A helical protein surface that mixes nonpolar and charged side chains poses an awkward chemical problem: a binder has to shield the greasy parts from water without stranding the charges beside them. The surface here belonged to a nucleotidyltransferase substrate binding protein from an unclassified Algoriphagus, and the binder was a 90-residue minibinder with two helices. All structures and outcomes below were computed, and no affinity was measured.

Target sequence: MKTLAKNPAQAHVEFSNSLEELVDYSRRAKSSEFSEAHSRQLLICFEKTHELALDLLTSYFKQLGKGPYSGSRDLTVEAFHADLIDDGKAWLDIVIDRIQYSPVYEIDTQEKFLVNIHKRYIRLLQRFEETMSKKLNE

Starting binder: GDDDDDGLTPEERRRRKEKLEQVVEWQARYIEVLQPHLSVLAKAIAAAAAGGASDAEVASLRYQYDQLSKQITANIAHLGYLKRMVKALS

Predicted starting complex, target first:
Amino acid sequence: MKTLAKNPAQAHVEFSNSLEELVDYSRRAKSSEFSEAHSRQLLICFEKTHELALDLLTSYFKQLGKGPYSGSRDLTVEAFHADLIDDGKAWLDIVIDRIQYSPVYEIDTQEKFLVNIHKRYIRLLQRFEETMSKKLNE
Amino acid sequence: GDDDDDGLTPEERRRRKEKLEQVVEWQARYIEVLQPHLSVLAKAIAAAAAGGASDAEVASLRYQYDQLSKQITANIAHLGYLKRMVKALS
């Protein structure tokens, strides 16, 4: 589903809400038996949250008279250059993982993606949420 | 030129160049990692067609190939642009 946030504050709220949902999914996955249905929901929620982070970046740059940028990789690069993200390599790894672990390749590669979401990517997104919260209140 | 460079100090220019050099490296890795997946998809298309897969199934694989190919082509072009920006900051 396409999301067109009109301003960065609205985009930030949508991103933050989705991030809270993602954290809840991750917590439940660790505290209960993990089913295929639960894994699918976690992946859907992560991809939604990542798309909302990109929408927030797009909205923020547009407010500054910058962009549009071609695709998630270029947007991530510009965010790194602008100091909106602190770990450009990890953010680009999300882009690679979403492509590389698609259903075309194999179900077992999605398990590695799930591990990365739990161990690396949620914290990365939480730091981004904090950065953008500060930037939007300047 | 002072007028058209956003007024960057030499130190700001050096930091921007260093960040762009990192991005050039990461973008090259992106292409290196993802380009072989075109071959994986091409083989999957051939196998599906030879195995009697429906037209819809083959078309789905071709669409995936086309999308990935477009992304890689765009990334290669953008990598060239980034390398020129690094050179301009030198």

Each candidate was made from, and compared with, the best design so far, called the reference. Changes always refer to the binder.

The first candidate changed lysine 19 to aspartate, glutamine 27 to methionine and leucine 34 to methionine, and predicted binding weakened. All three sat in the first helix. Neither this candidate nor the starting design could be placed reliably on the target, so no contact explained the loss.

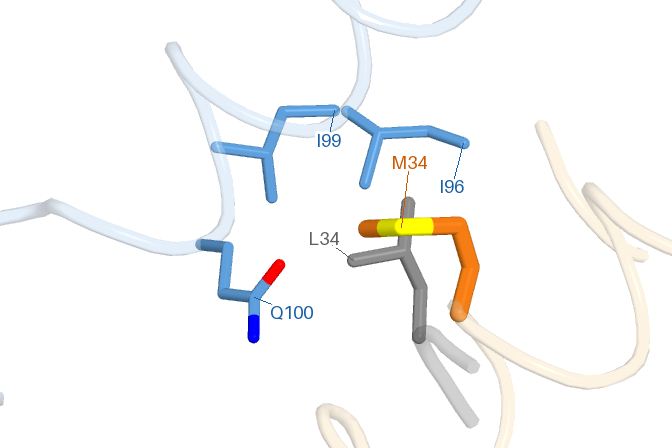
Leucine 34 to methionine near target Ile96, Ile99 and Gln100, with the old side chain gray, the new one orange and target residues blue. The close-ups each come from a single predicted structure, whose polar contacts are dashed; the text follows the consensus of the predictions, so the two can differ.

With arginine 16 to threonine, valine 33 to asparagine and asparagine 75 to glutamate, predicted affinity decreased. The first helix lost a positive charge and a nonpolar side chain, while the second gained an acid. The binding mode remained uncertain.

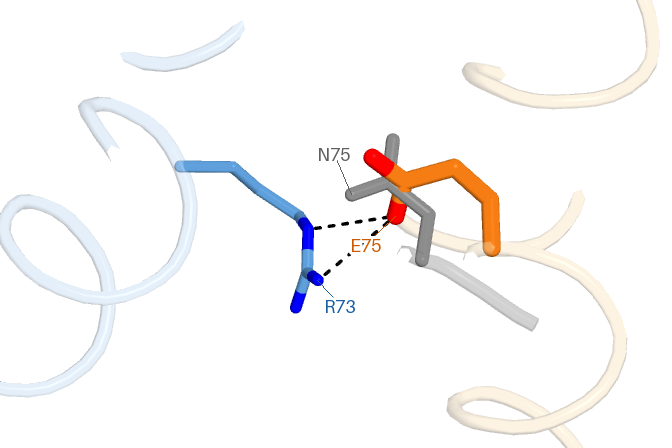
Asparagine 75 to glutamate, with target Arg73.

The candidate with valine 33 to isoleucine, histidine 37 to aspartate and histidine 78 to phenylalanine was predicted to perform worse than the reference. Adding nonpolar bulk to each helix, along with an acid at 37, produced no dependable interface.

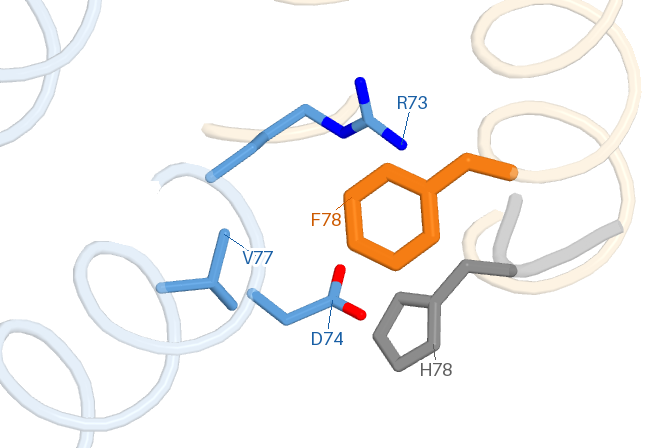
Histidine 78 to phenylalanine, with target Arg73, Asp74 and Val77.

Changing lysine 19 to histidine, valine 23 to alanine and alanine 74 to leucine weakened modelled binding. Two first-helix side chains got shorter and one in the second helix grew, but there were no trustworthy contacts to interpret.

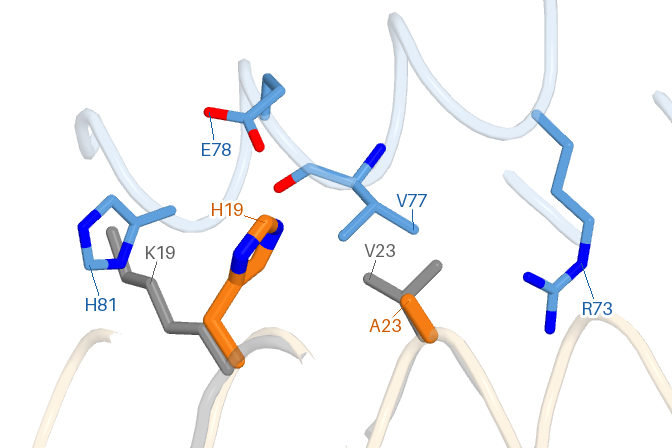
Lysine 19 to histidine and valine 23 to alanine near target Arg73, Val77, Glu78 and His81, with the old binder laid onto the new pose.

Leucine 34 to phenylalanine with histidine 78 to proline came out behind in predicted affinity. Proline may have disturbed the second helix, since it lacks the backbone NH for helical hydrogen bonding. With no settled pose, that was only a guess.

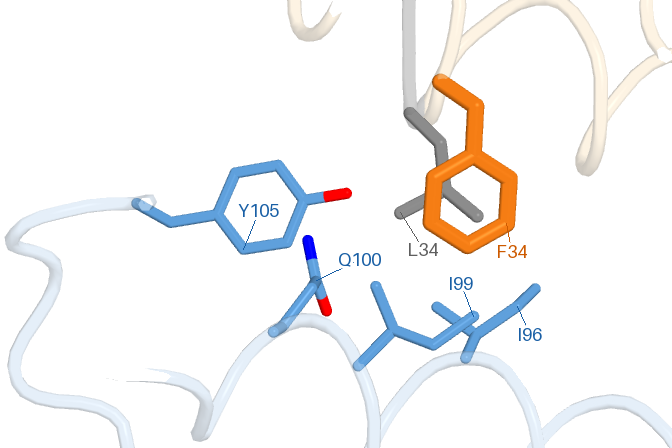
Leucine 34 to phenylalanine, with target Ile96, Ile99, Gln100 and Tyr105.

The next candidate changed valine 40 to leucine and alanine 88 to lysine, and predicted binding improved. A credible pose appeared, with the binder's Leu40, in the first helix, resting against Tyr105 in a target loop. Lys88, in the second helix, made no lasting contact. Leucine reaches farther than valine and suits a helix better, so it was the likelier contributor, although neither change was tested alone. Both went into the new reference.

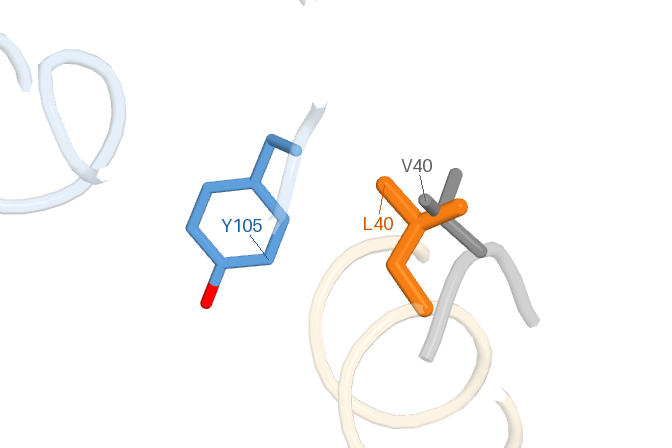
Valine 40 to leucine, with target Tyr105.

With alanine 28 to lysine, histidine 37 to phenylalanine and histidine 78 to isoleucine, predicted affinity fell sharply. In the reference, Ala28 had been off the interface, His37 had lain against target Gln100 and Tyr105, and His78 had hydrogen-bonded to target Arg73. The candidate had no reliable pose. Isoleucine could not make that hydrogen bond, but the other changes may have mattered as much.

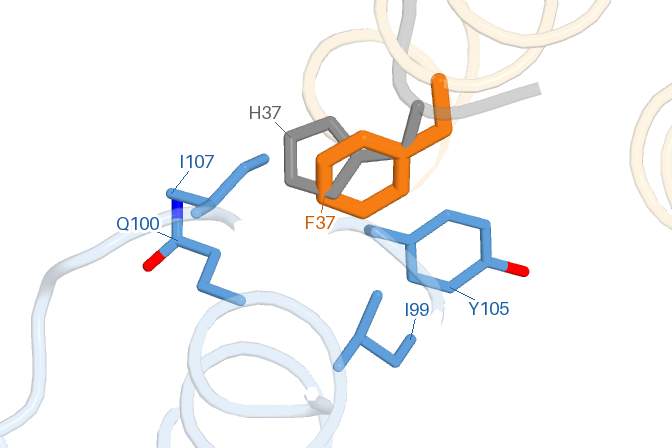
Histidine 37 to phenylalanine, with target Ile99, Gln100, Tyr105 and Ile107.

The candidate with leucine 40 to methionine and leucine 68 to glutamine performed worse than the reference in the predictions. Leu40 had packed against target Tyr105, and Leu68, in the second helix, had grazed that ring and target Ile99. The pose became uncertain, perhaps because a more flexible side chain and a polar one covered this nonpolar patch less well.

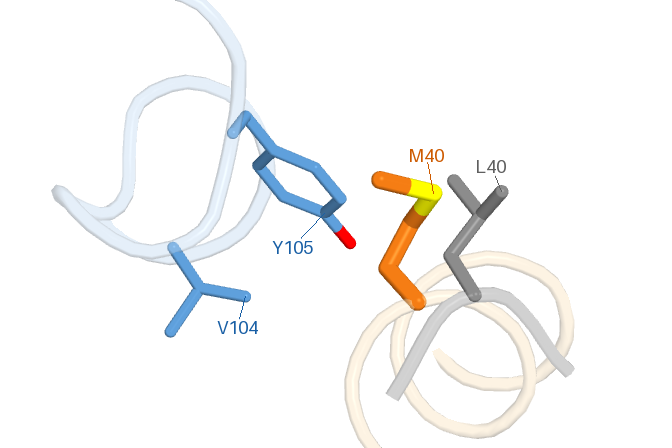
Leucine 40 to methionine, with target Val104 and Tyr105.

Glutamine 27 to serine, proline 36 to glutamate and glycine 80 to alanine greatly strengthened predicted binding. Gln27 had leaned on target Arg73, and Ser27 hydrogen-bonded to it. Glu36 brushed target Gln100 and Tyr105, where proline had made no steady contact, and position 80 stayed off the interface.

Neighboring contacts shifted too. The binder's Tyr30 moved from target Ile96 to Ile99, Val33 picked up Ile96, and His37 traded Gln100 for Ile99, while Leu34 loosened its hold on Ile99. Replacing a proline and a glycine plausibly steadied both helices, though no single change could be credited. All three were carried forward.

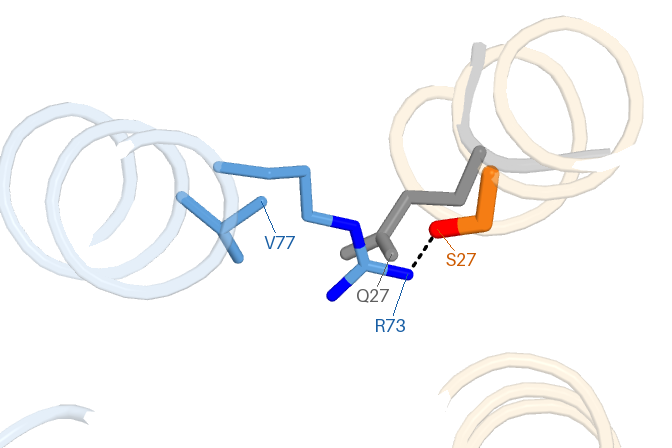
Glutamine 27 to serine, with target Arg73 and Val77.

Serine 27 to glutamine, arginine 29 to glutamate and histidine 37 to phenylalanine came out far behind in predicted affinity. Ser27 had hydrogen-bonded to target Arg73, and Arg29 had skimmed target Ile96. His37 had packed against target Ile99 and Tyr105 and hydrogen-bonded to the latter. With a charge reversed and both hydrogen-bonding side chains replaced, the pose was no longer dependable, and the cause could not be singled out.

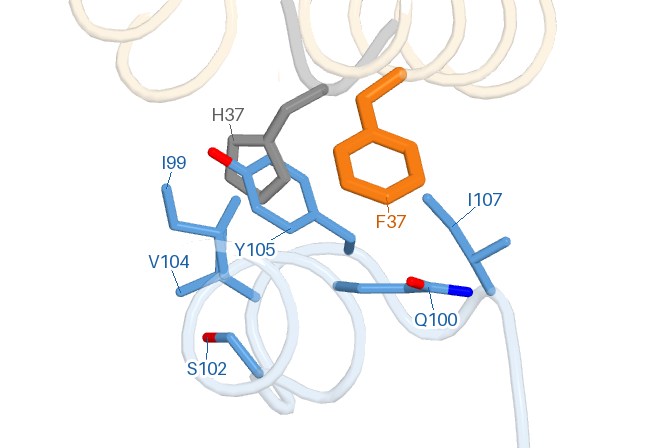
Histidine 37 to phenylalanine, with target Ile99, Gln100, Ser102, Val104 and Tyr105.

Another candidate changed leucine 34 to asparagine, glutamate 36 to glutamine and leucine 41 to isoleucine, and modelled binding weakened greatly. The original residues had made only glancing contacts with the target: Leu34 with Ile99, Glu36 with Gln100 and Tyr105, and Leu41 with Val104. These hardly explained the loss of a reliable pose. Asparagine favors helices much less than leucine does, so the binder's own structure may have suffered.

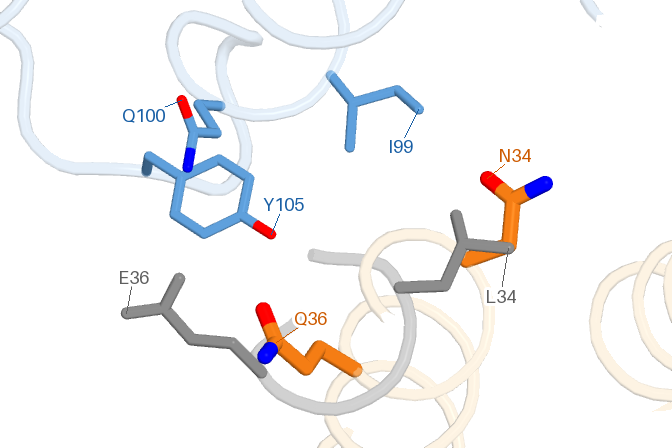
Glutamate 36 to glutamine and leucine 34 to asparagine, with target Ile99, Gln100 and Tyr105.

With arginine 29 to tyrosine, leucine 40 to serine and asparagine 75 to leucine, predicted affinity dropped steeply. Leu40 had covered target Val104 and Tyr105, while Arg29 and Asn75 had lightly touched target Ile96 and Arg73, respectively. No convincing pose remained. Serine was probably too small and polar to cover that loop, though it was only one of three suspects.

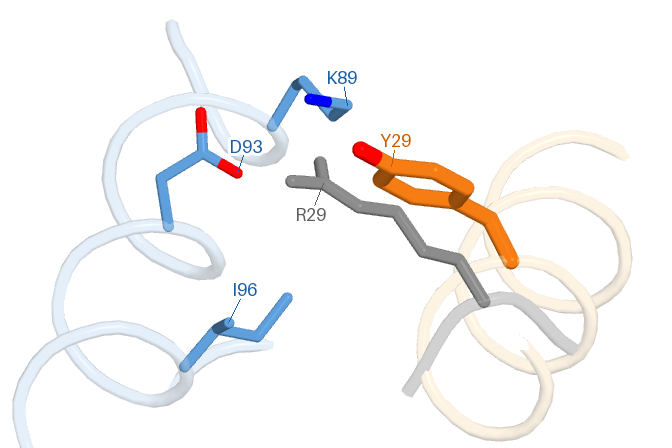
Arginine 29 to tyrosine, with target Lys89, Asp93 and Ile96.

The candidate with leucine 20 to glycine, serine 27 to aspartate and tyrosine 30 to arginine was predicted to perform far worse than the reference. Leu20 had grazed target His81, Ser27 had hydrogen-bonded to target Arg73, and Tyr30 had nestled against target Arg73, Val95 and Ile99. The candidate could not be placed with confidence. Arginine at 30 would have brought a positive charge toward nonpolar residues and another arginine, and glycine may have loosened the helix.

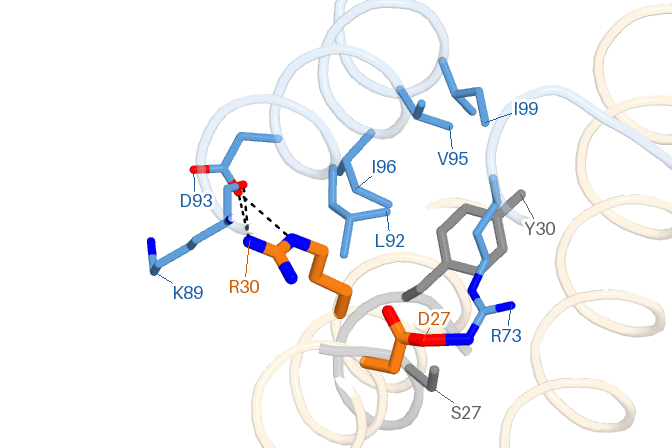
Tyrosine 30 to arginine and serine 27 to aspartate, with target Arg73, Leu92, Val95, Ile96 and Ile99.

Valine 33 to glutamine with asparagine 75 to glutamine greatly weakened predicted binding. Val33 had sat against target Ile96 and Gln100, and Asn75 had just reached target Arg73. The pose again became uncertain. A polar amide may have been a poor partner for Ile96, or the longer side chain at 75 may have fitted badly.

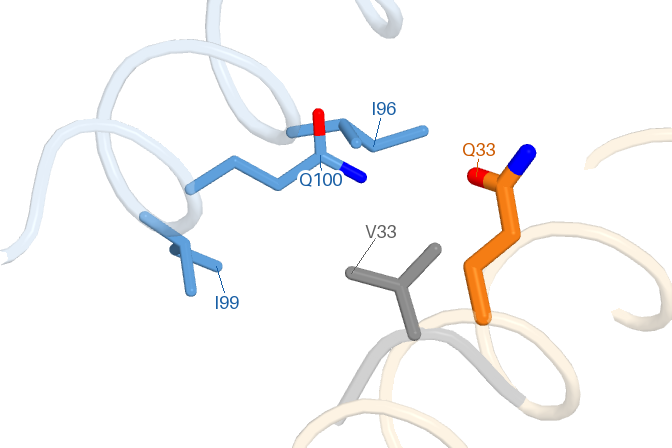
Valine 33 to glutamine, with target Ile96, Ile99 and Gln100.

Serine 27 to glutamine, histidine 37 to phenylalanine and leucine 38 to lysine came out ahead in predicted affinity. Phe37 gave up histidine's hydrogen bond to target Tyr105, but kept the packing with Ile99 and Tyr105 and extended it to Ser102 and Val104. A larger, nonpolar ring seemed to suit this junction of helix and loop. Gln27 only brushed target Arg73, and position 38 made no steady contact before or after. Elsewhere, the binder's Lys19 gained packing against target His81, and His78 lost its hydrogen bond to Arg73.

The same changes at 27 and 37 had fared badly alongside arginine 29 to glutamate, so the difference presumably lay in Glu29 being harmful, Lys38 being helpful, or both. Phe37 had also appeared in an earlier losing combination, so its value apparently depended on context. This candidate became the reference.

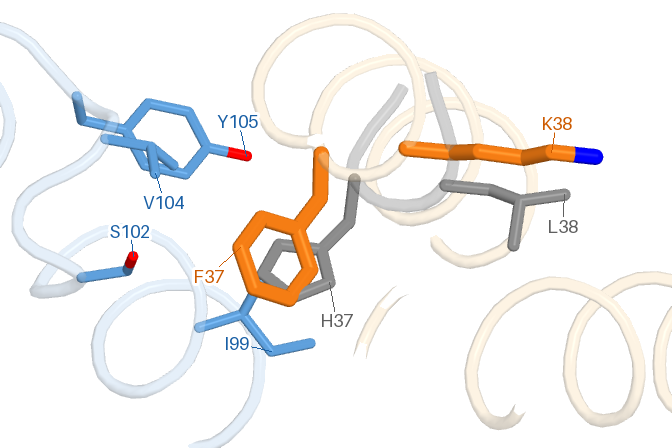
Histidine 37 to phenylalanine and leucine 38 to lysine, with target Ile99, Ser102, Val104 and Tyr105.

The next candidate changed glycine 1 to asparagine, glutamine 35 to lysine and serine 60 to aspartate, and predicted binding weakened greatly. These positions, in the N-terminal loop, first helix and second helix, had no steady target contact in either design. The binder's Lys19 lost its packing with target His81, and Tyr30 with Leu92, while Leu20, Gln27 and Val33 gained packing with His81, Arg73 and Gln100, respectively. Those shifts did not explain so large a drop.

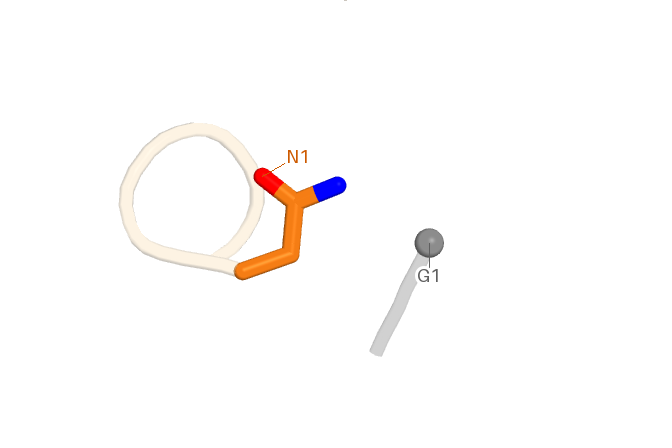
Glycine 1 to asparagine, with the old binder laid onto the new pose and no target residue close enough to draw.

With glycine 1 to asparagine, aspartate 5 to phenylalanine and arginine 29 to glutamate, predicted affinity decreased sharply. The two loop positions stayed clear of the target. Arg29 had grazed target Ile96 and Gln100, whereas Glu29 packed against Ile96 and formed a salt bridge with target Lys89. It also sat close to target Asp93, and the binder's Tyr30 lost contact with Leu92. Repulsion between the acids may have outweighed the salt bridge, consistent with the earlier Glu29 result. However, Asn1 also featured in two poor candidates, so the blame stayed uncertain.

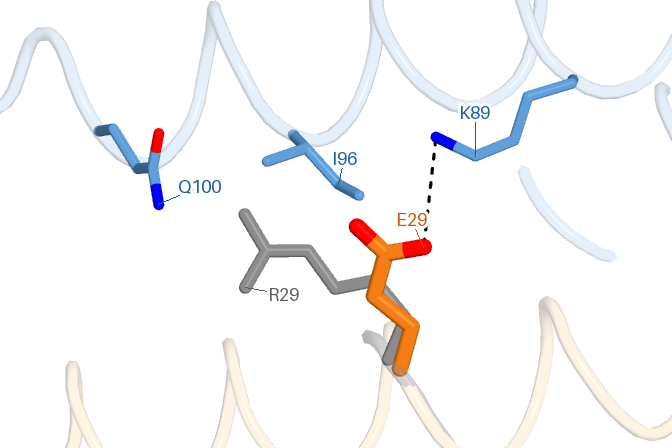
Arginine 29 to glutamate, with target Lys89, Ile96 and Gln100.

The best design overall was the reference that introduced Lys38. It also carried Glu36, Phe37, Leu40, Ala80 and Lys88, with position 27 back at its original glutamine. It had a confidently modelled interface and was predicted to bind far better than the start.

Final binder: GDDDDDGLTPEERRRRKEKLEQVVEWQARYIEVLQEFKSLLAKAIAAAAAGGASDAEVASLRYQYDQLSKQITANIAHLAYLKRMVKKLS

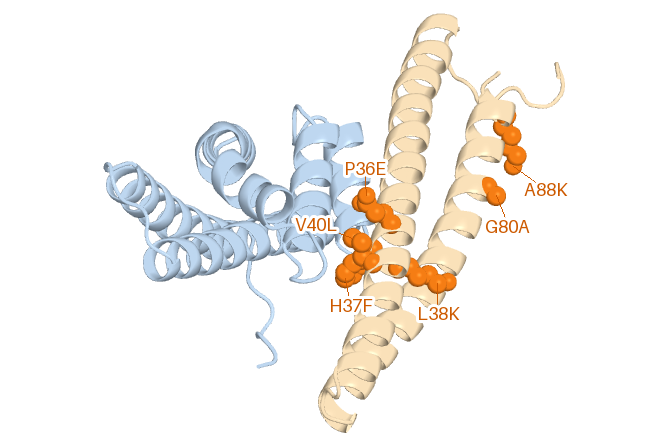
The final complex, with the target pale blue, the binder pale orange and side chains that differ from the start as orange spheres.

For this target, the predictions favored a helix with a stripe of aromatic and aliphatic side chains. The binder's Val23 met target Val77 and Phe80, and Trp26 lay against Phe80, Gly88, Lys89 and Leu92. Tyr30 covered target Arg73, Leu92, Val95 and Ile99, and Val33 covered Ile96. Phe37 bridged target Ile99 and the loop bearing Val104 and Tyr105, where Leu40 also packed.

Polar contacts flanked that stripe. The binder's Arg15 and Lys19 formed salt bridges with target Asp83, and Lys19 also packed against Phe80 and His81 and hydrogen-bonded to the Phe80 backbone. From the second helix, Asn75 hydrogen-bonded to target Arg73. Arg15 and Trp26 were never varied, so their roles rested on the model alone.

With the caveat that changes always came in groups, the predictions favored positive side chains at 15 and 19, aromatic rings at 26, 30 and 37, aliphatic ones at 23, 33 and 40, and a short amide at 75. They argued against charged or strongly polar replacements at 30, 33 and 40, an acid at 29 near target Asp93, and proline or glycine within the helices.